# Reshaping a minibinder against a Winslowiella DUF943 protein

An isoleucine, set between a lysine and a proline in a loop, offers a hydrophobic foothold amid the charged side chains of this site. It belongs to the target, a DUF943 family protein from Winslowiella. All structures and binding effects described here are predicted by computation, not measured.

Target sequence: MKRSGKAILSACVLLTAACYFWNLRPVNIIGVHYKNDFSYVIVDHLPFTDRAKVKWWLDHQDEFREKYHIPAPSASGNFDVSVWAAGKGYLNYEKNYKQDLLCFSDMESKDNCIEKNLLLTIKKIPEQRIYFVIGFHDSVYELDNDNGLIRVQ

Starting binder sequence: SLEQIEAIPRFIRAYAEYVPQRIRQFIEDLRESPKNPRSDFRDFLGMMDLIFKLFMRQLRLMIDALQ

Modelled complex:
């Protein structure tokens, strides 16, 4: 292998390792909002893979229950917890009205909207198990008895 | 059994209440972000497909259990 080929291989390995450790960094919660039986969690990032996103929720669900009271089930026991990337952060709707924005009326600031970068939704549907939805229904999972992922959609 | 027979109307009622609630939420979302509703439509269609699939799967299981 020529010296230039060894240099290229080494750069690829380092970039792969850097991407891997970047994906493992702790998730920071930027904001939490509520609307009816919908809960909105704003994070700086989530891990890239579907399995890692679901694992993140499962590993932190006690924290969400205790600190944020999420999920917040309806009287029927149904709930929807959506996790969004903050992106550019909270934006002013009127300065950005041509963008596809999600806005929160529970904020007193006019900077109360985010870009619609939906990462994960945890859903309880009537008479069903809990489902994990990736993006805008890009894939949907349920858990088996051993916490393995079963693809539904 | 009586419990199995009574479970079917209860199941159907739960969805008859749930689906309109989700439709109302979708309409509210459109009112709040009317200029670029593409993600709202994509998400709604995906949600309706999921709800229908799960409703039919469970209904089939309940009918099979009566036989």
């Amino acid at each position: 292998m020529k010296r230039s080929g060894k240099a290229i291989l080494s750069a690829c390995v380092l970039l792969t390792a850097a991407c891997y450790f970047w994906n493992l960094r702790p998730v920071n919660i930027i904001g939490v909002h509520y609307k009816n039986d919908f809960s909105y969690v704003i994070v700086d990032h989530l891990p890239f893979t579907d399995r890692a996103k679901v694992k993140w929720w499962l590993d932190h669900q006690d924290e969400f229950r205790e600190k944020y009271h999420i999920p917040a089930p309806s009287a029927s026991g149904n709930f929807d917890v959506s996790v969004w990337a903050a992106g550019k952060g909270y934006l002013n709707y009127e300065k950005n009205y041509k963008q596809d924005l999600l806005c929160f009326s529970d904020m007193e600031s006019k900077d109360n909207c985010i870009e619609k970068n939906l990462l994960l939704t945890i859903k309880k549907i009537p008479e069903q198990r809990i489902y994990f939805v990736i993006g805008f229904h890009d894939s949907v999972y349920e858990l088996d008895n051993d916490n393995g992922l079963i693809r539904v959609q | 059994s009586l419990e199995q027979i009574e479970a079917i109307p209860r199941f159907i009622r739960a969805y008859a209440e749930y689906v309109p609630q989700r439709i109302r939420q979708f309409i509210e979302d459109l009112r709040e972000s009317p200029k670029n509703p593409r993600s709202d439509f994509r998400d709604f269609l995906g949600m309706m497909d999921l709800i229908f699939k799960l409703f039919m799967r469970q209904l089939r299981l309940m009918i099979d259990a009566l036989q």

The 67-residue binder meets the target with two helices and their connecting loop, and both helices touch that isoleucine, target I125. Each step tests a substitution against the working design, the best sequence found so far.

## Step 1: R22P

R22P, in the binder's first helix, is computed to be strongly unfavorable. The arginine forms a salt bridge with target D37 and rests against target F38, whereas the proline variant cannot be placed reliably. Proline removes the charge and lacks the backbone NH that a helix needs for hydrogen bonding, so both losses may contribute.

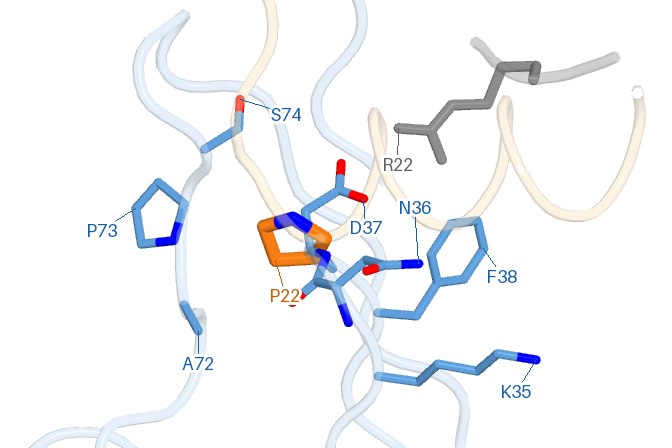
R22P laid onto the earlier pose, with the old side chain gray, the new one orange and target residues, including D37 and F38, blue. Throughout, dashed lines are the polar contacts of just the one model drawn; the discussion ignores those that don't recur across predictions.

## Step 2: P9I

P9I leaves computed binding essentially unchanged. Neither residue at this first-helix position keeps a lasting contact with the target. Elsewhere, the backbone of binder M47 gains a hydrogen bond to target H137, without evident benefit, and P9 stays.

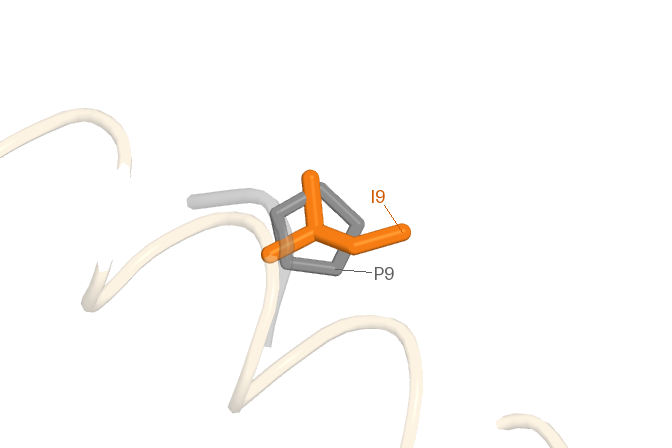
P9I, with no target residue near enough to draw.

## Step 3: N36H

The predicted effect of N36H, in the binder's loop, is neutral. Asparagine lies against target D100, while histidine only grazes target K98 and D100. The original contact appears to be worth little, and the substitution is set aside.

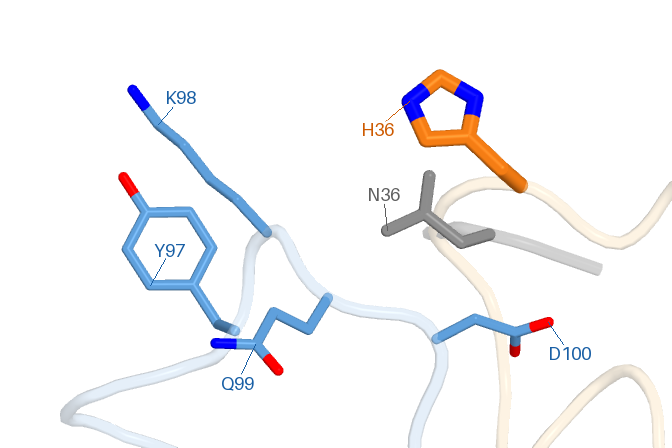
N36H beside target Y97, K98, Q99 and D100.

## Step 4: N36Y

N36Y also makes no appreciable difference to the calculation. Like histidine, tyrosine trades the contact with target D100 for a light brush against target K98 and D100. Neither ring seems to find a surface to settle on, so the binder keeps N36.

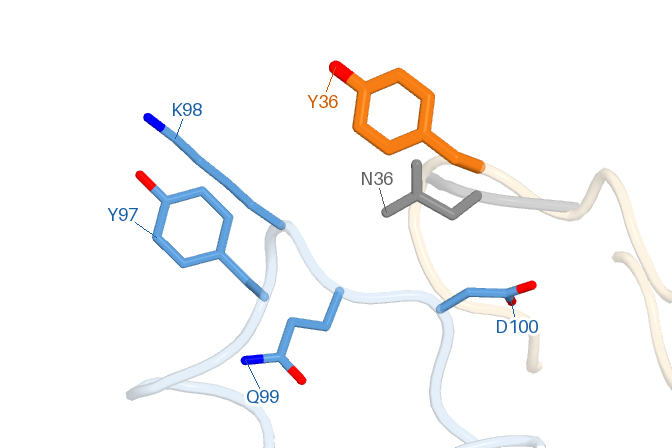
N36Y near the target stretch from Y97 to D100.

## Step 5: Q25N

Q25N, in the first helix, is computed to be neutral. The shorter amide loses a hydrogen bond to target N36 but still meets target F38. That bond may add little, as is common where water can supply an alternative partner. Q25 remains.

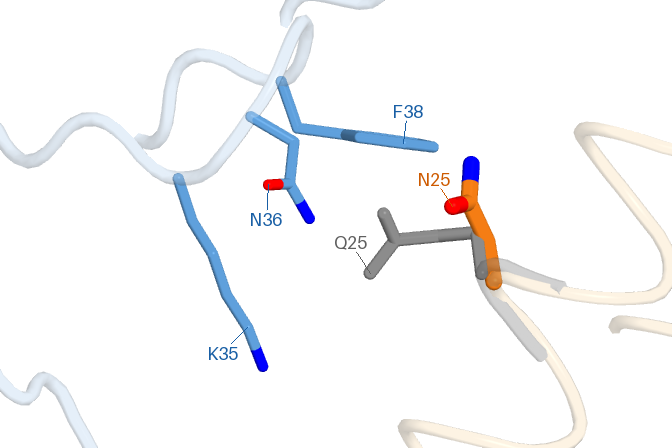
Q25N with target K35, N36 and F38.

## Step 6: K35I

With K35I in the binder's loop, computed binding holds level. Lysine leans on target Y97, and isoleucine on target Y93 instead. Exchanging one aromatic neighbor for another looks like an even trade, and the lysine is retained.

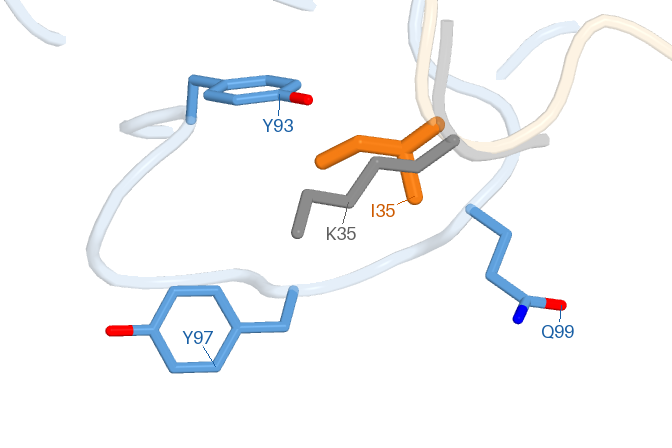
K35I among target Y93, Y97 and Q99.

## Step 7: Q25R

Q25R is neither favored nor disfavored by the calculation. Arginine keeps the contact with target F38 and hydrogen bonds to target Y40 instead of N36, but brings its positive charge near target K35.

Meanwhile, binder R22 gains a salt bridge to target D80 while approaching the like-charged target K123, which binder M47 now touches. The new attractions and repulsions may cancel. The starting sequence is still the working design.

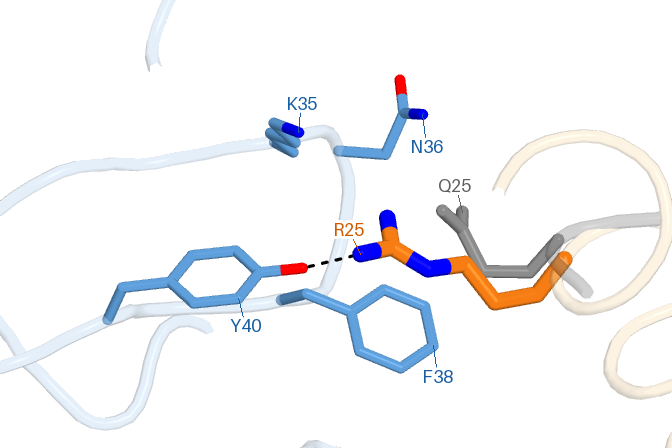
Q25R with target K35, N36, F38 and Y40.

## Step 8: R22K

R22K is computed to be favorable and enters the working design. Where arginine engages target D37 and F38, lysine forms a salt bridge with target D80, despite lying near target K123.

Other contacts rearrange too. Binder D29 gains a backbone hydrogen bond to target K116, and binder E32 pairs backbone to backbone with target L101 and touches target L102. Binder Q25 loses its hydrogen bond to target N36, while binder N36 and D40 part from target D100. The gain could come from the added backbone bonds or from separating the two aspartates, as well as from the lysine's own contact.

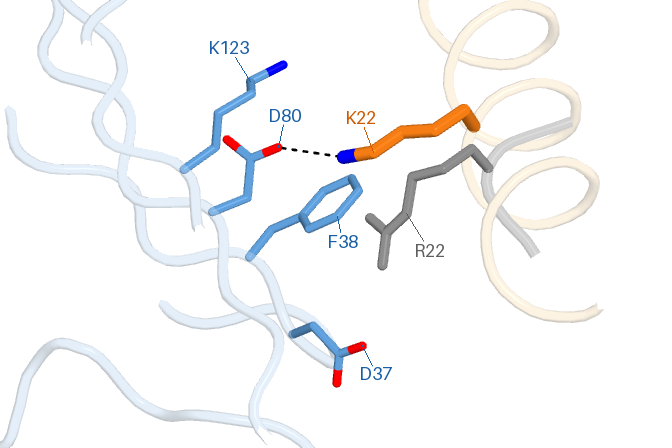
R22K with target D37, F38, D80 and K123.

## Step 9: Y18M

Y18M, in the first helix, has no clear predicted effect and is not adopted. Methionine covers target I125 and P126 as tyrosine does, suggesting that a flexible hydrophobic chain can stand in for the ring. The binder shifts, however. Its Y15 loses hold of those same residues, while its R10 gains a salt bridge to target E127 and its F11 reaches target Q128.

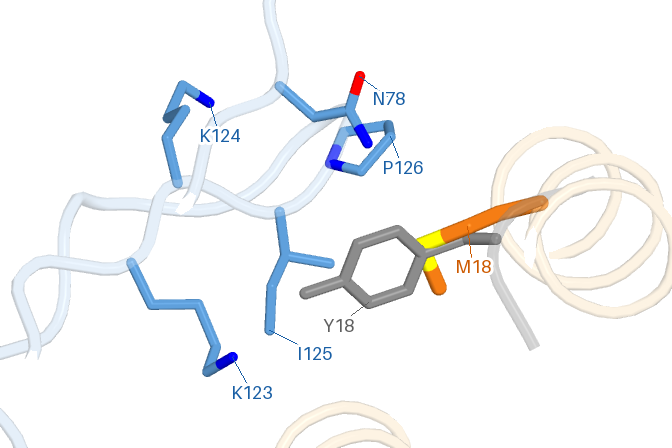
Y18M beside target I125, P126 and their neighbors.

## Step 10: Q21E

Computed binding goes up with Q21E, making the working design Q21E+R22K. Glutamine at this first-helix position hydrogen bonds to target D37, yet glutamate has no persistent target partner, so its own contacts do not explain the gain.

The binder repositions. Its K22 leaves target D80 and K123 to form a salt bridge with target D37 and lie against target F38. Binder Q25 leaves that ring, and binder F11 meets target Q128. Possibly the glutamate frees the target aspartate for the lysine, which thereby escapes a positive neighbor.

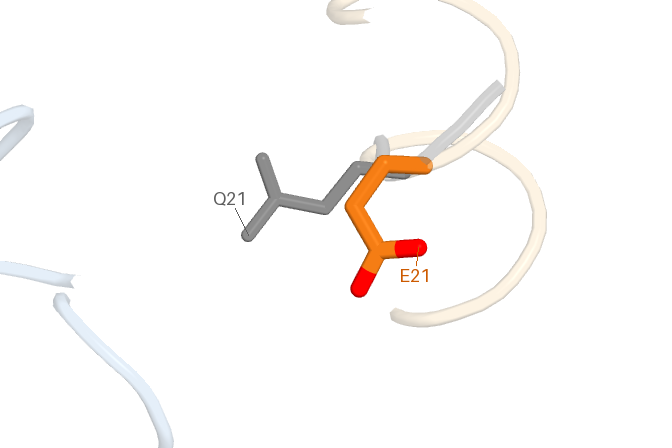
Q21E, with the old binder laid onto the new pose and no target residue near enough to draw.

## Step 11: F11S

F11S, also in the first helix, leaves predicted binding about where it is. The phenyl ring spans target E127 and Q128, whereas serine scarcely reaches E127, and binder Y18 loses contact with target I125. These contacts seem dispensable here, but with nothing gained, F11 stays.

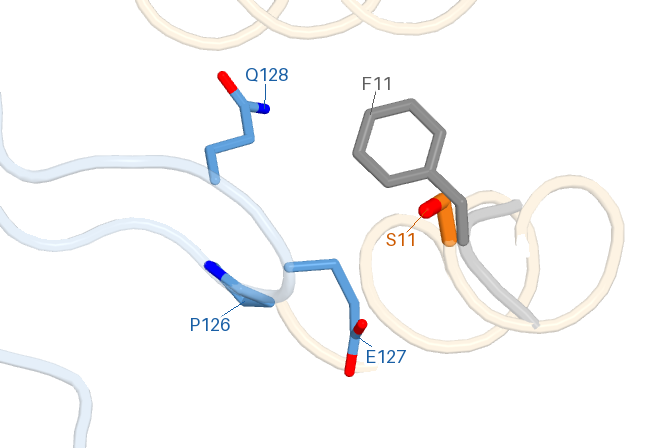
F11S near target P126, E127 and Q128.

## Step 12: L54P

L54P, in the second helix, is heavily disfavored by the calculation and is dropped. Leucine nestles against target I125 and Y131, while the proline variant yields no dependable arrangement of the complex. It probably both removes hydrophobic packing and distorts the helix that presents the neighboring contacts.

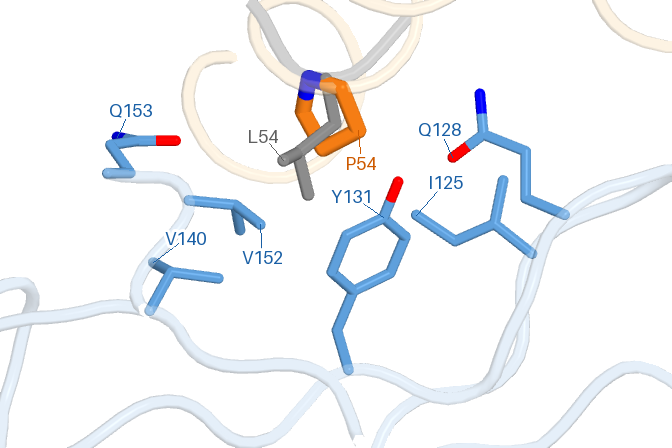
L54P with target residues including I125, Q128 and Y131.

## Step 13: I51L

The predicted effect of I51L, in the second helix, is strongly negative, so I51 is kept. Both isomers touch target I125, but the binder moves. Its K22 loses the salt bridge to target D37, its Y18 leaves target I125, and its F11 leaves target Q128.

New contacts from binder Q25 to target F38, and from binder S39 and D43 to target F136, apparently fail to compensate. Leucine branches one carbon farther from the backbone than isoleucine, which may be enough to change how the whole binder sits.

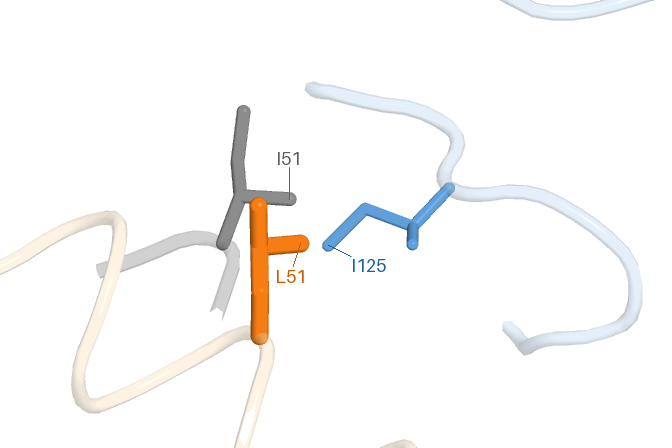
I51L against target I125.

## Step 14: K22E

Computed binding goes sharply down with K22E, and the lysine stays. In place of a complex with that lysine against target D37 and F38, the calculation finds no trustworthy placement. Glutamate would likely repel the target aspartate. Since glutamate suits helices well, this points to charge more directly than the proline substitution does.

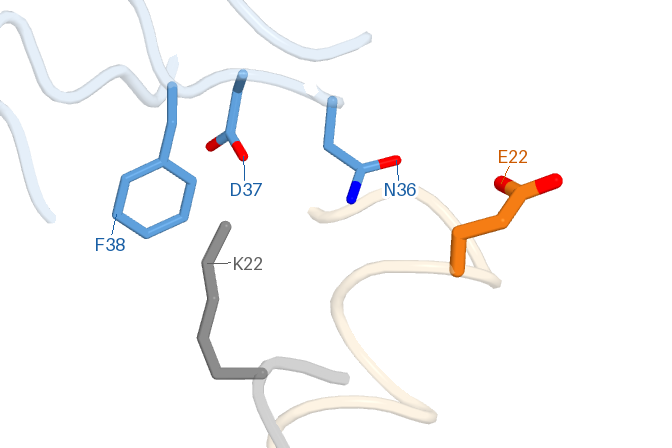
K22E laid onto the earlier pose, with target N36, D37 and F38.

## Step 15: Y18F

Y18F is computed to be neutral and is not carried forward. Phenylalanine preserves the contacts with target N78, I125 and P126, implying that the tyrosine hydroxyl contributes little.

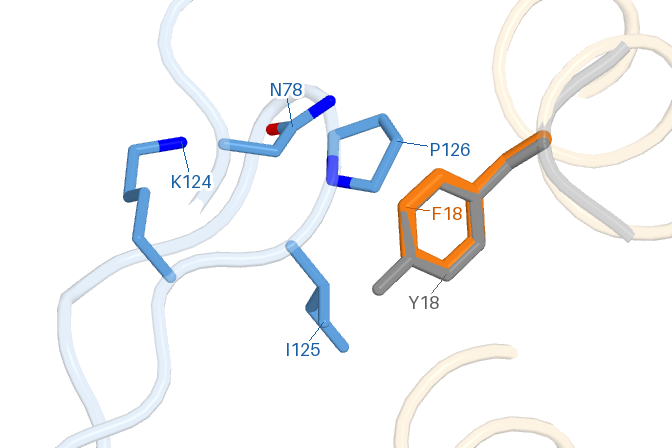
Y18F with target N78, K124, I125 and P126.

## Step 16: N36S

N36S produces no real change in predicted binding and is left out. In the working design, binder N36 sits against target Y93 and hydrogen bonds to the backbone of target L101. Serine only skims target Y93, Q99 and L101, again suggesting that this loop side chain matters little.

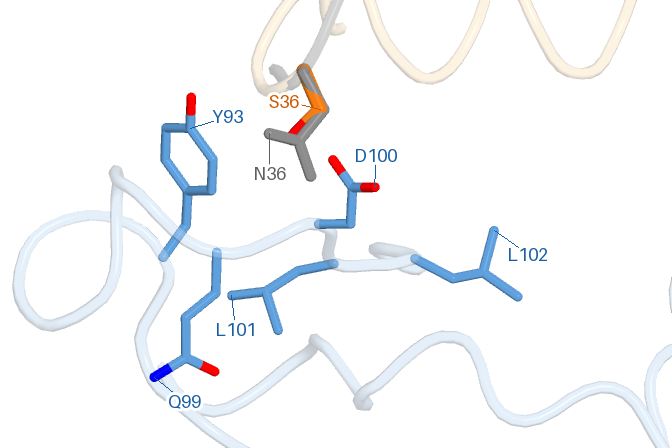
N36S near target Y93, Q99 and L101.

## The resulting design

The best design is Q21E+R22K, whose computed binding is far more favorable than that of the starting sequence.

Final binder sequence: SLEQIEAIPRFIRAYAEYVPEKIRQFIEDLRESPKNPRSDFRDFLGMMDLIFKLFMRQLRLMIDALQ

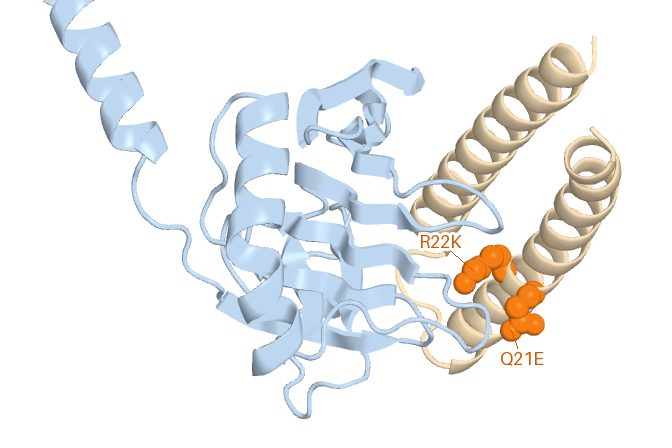
The final complex, with the target pale blue, the binder pale orange and the substituted side chains E21 and K22 as orange spheres.

## What this target wants from a binder

The predictions favor hydrophobic packing around target I125, supplied by binder Y18, I51 and L54, with binder L50 extending it over target V133, H137 and V140. Position 18 accepts phenylalanine or methionine, but position 51 strongly prefers isoleucine to leucine.

They also favor a positive side chain at binder position 22, lysine over arginine, near target D37 and F38. Glutamate at position 21 seems to help indirectly, though it is tested only alongside that lysine. Further modelled salt bridges, untested by substitution, join binder D40 and D43 to target K116, binder R42 to target D100, and binder R57 to target E142.

Binder positions 9, 11, 25, 35 and 36 tolerate the replacements tried, with no predicted gain. The calculations argue against proline at helical positions 22 and 54, against a negative charge at 22, and against assuming that a conservative swap at 51 is harmless.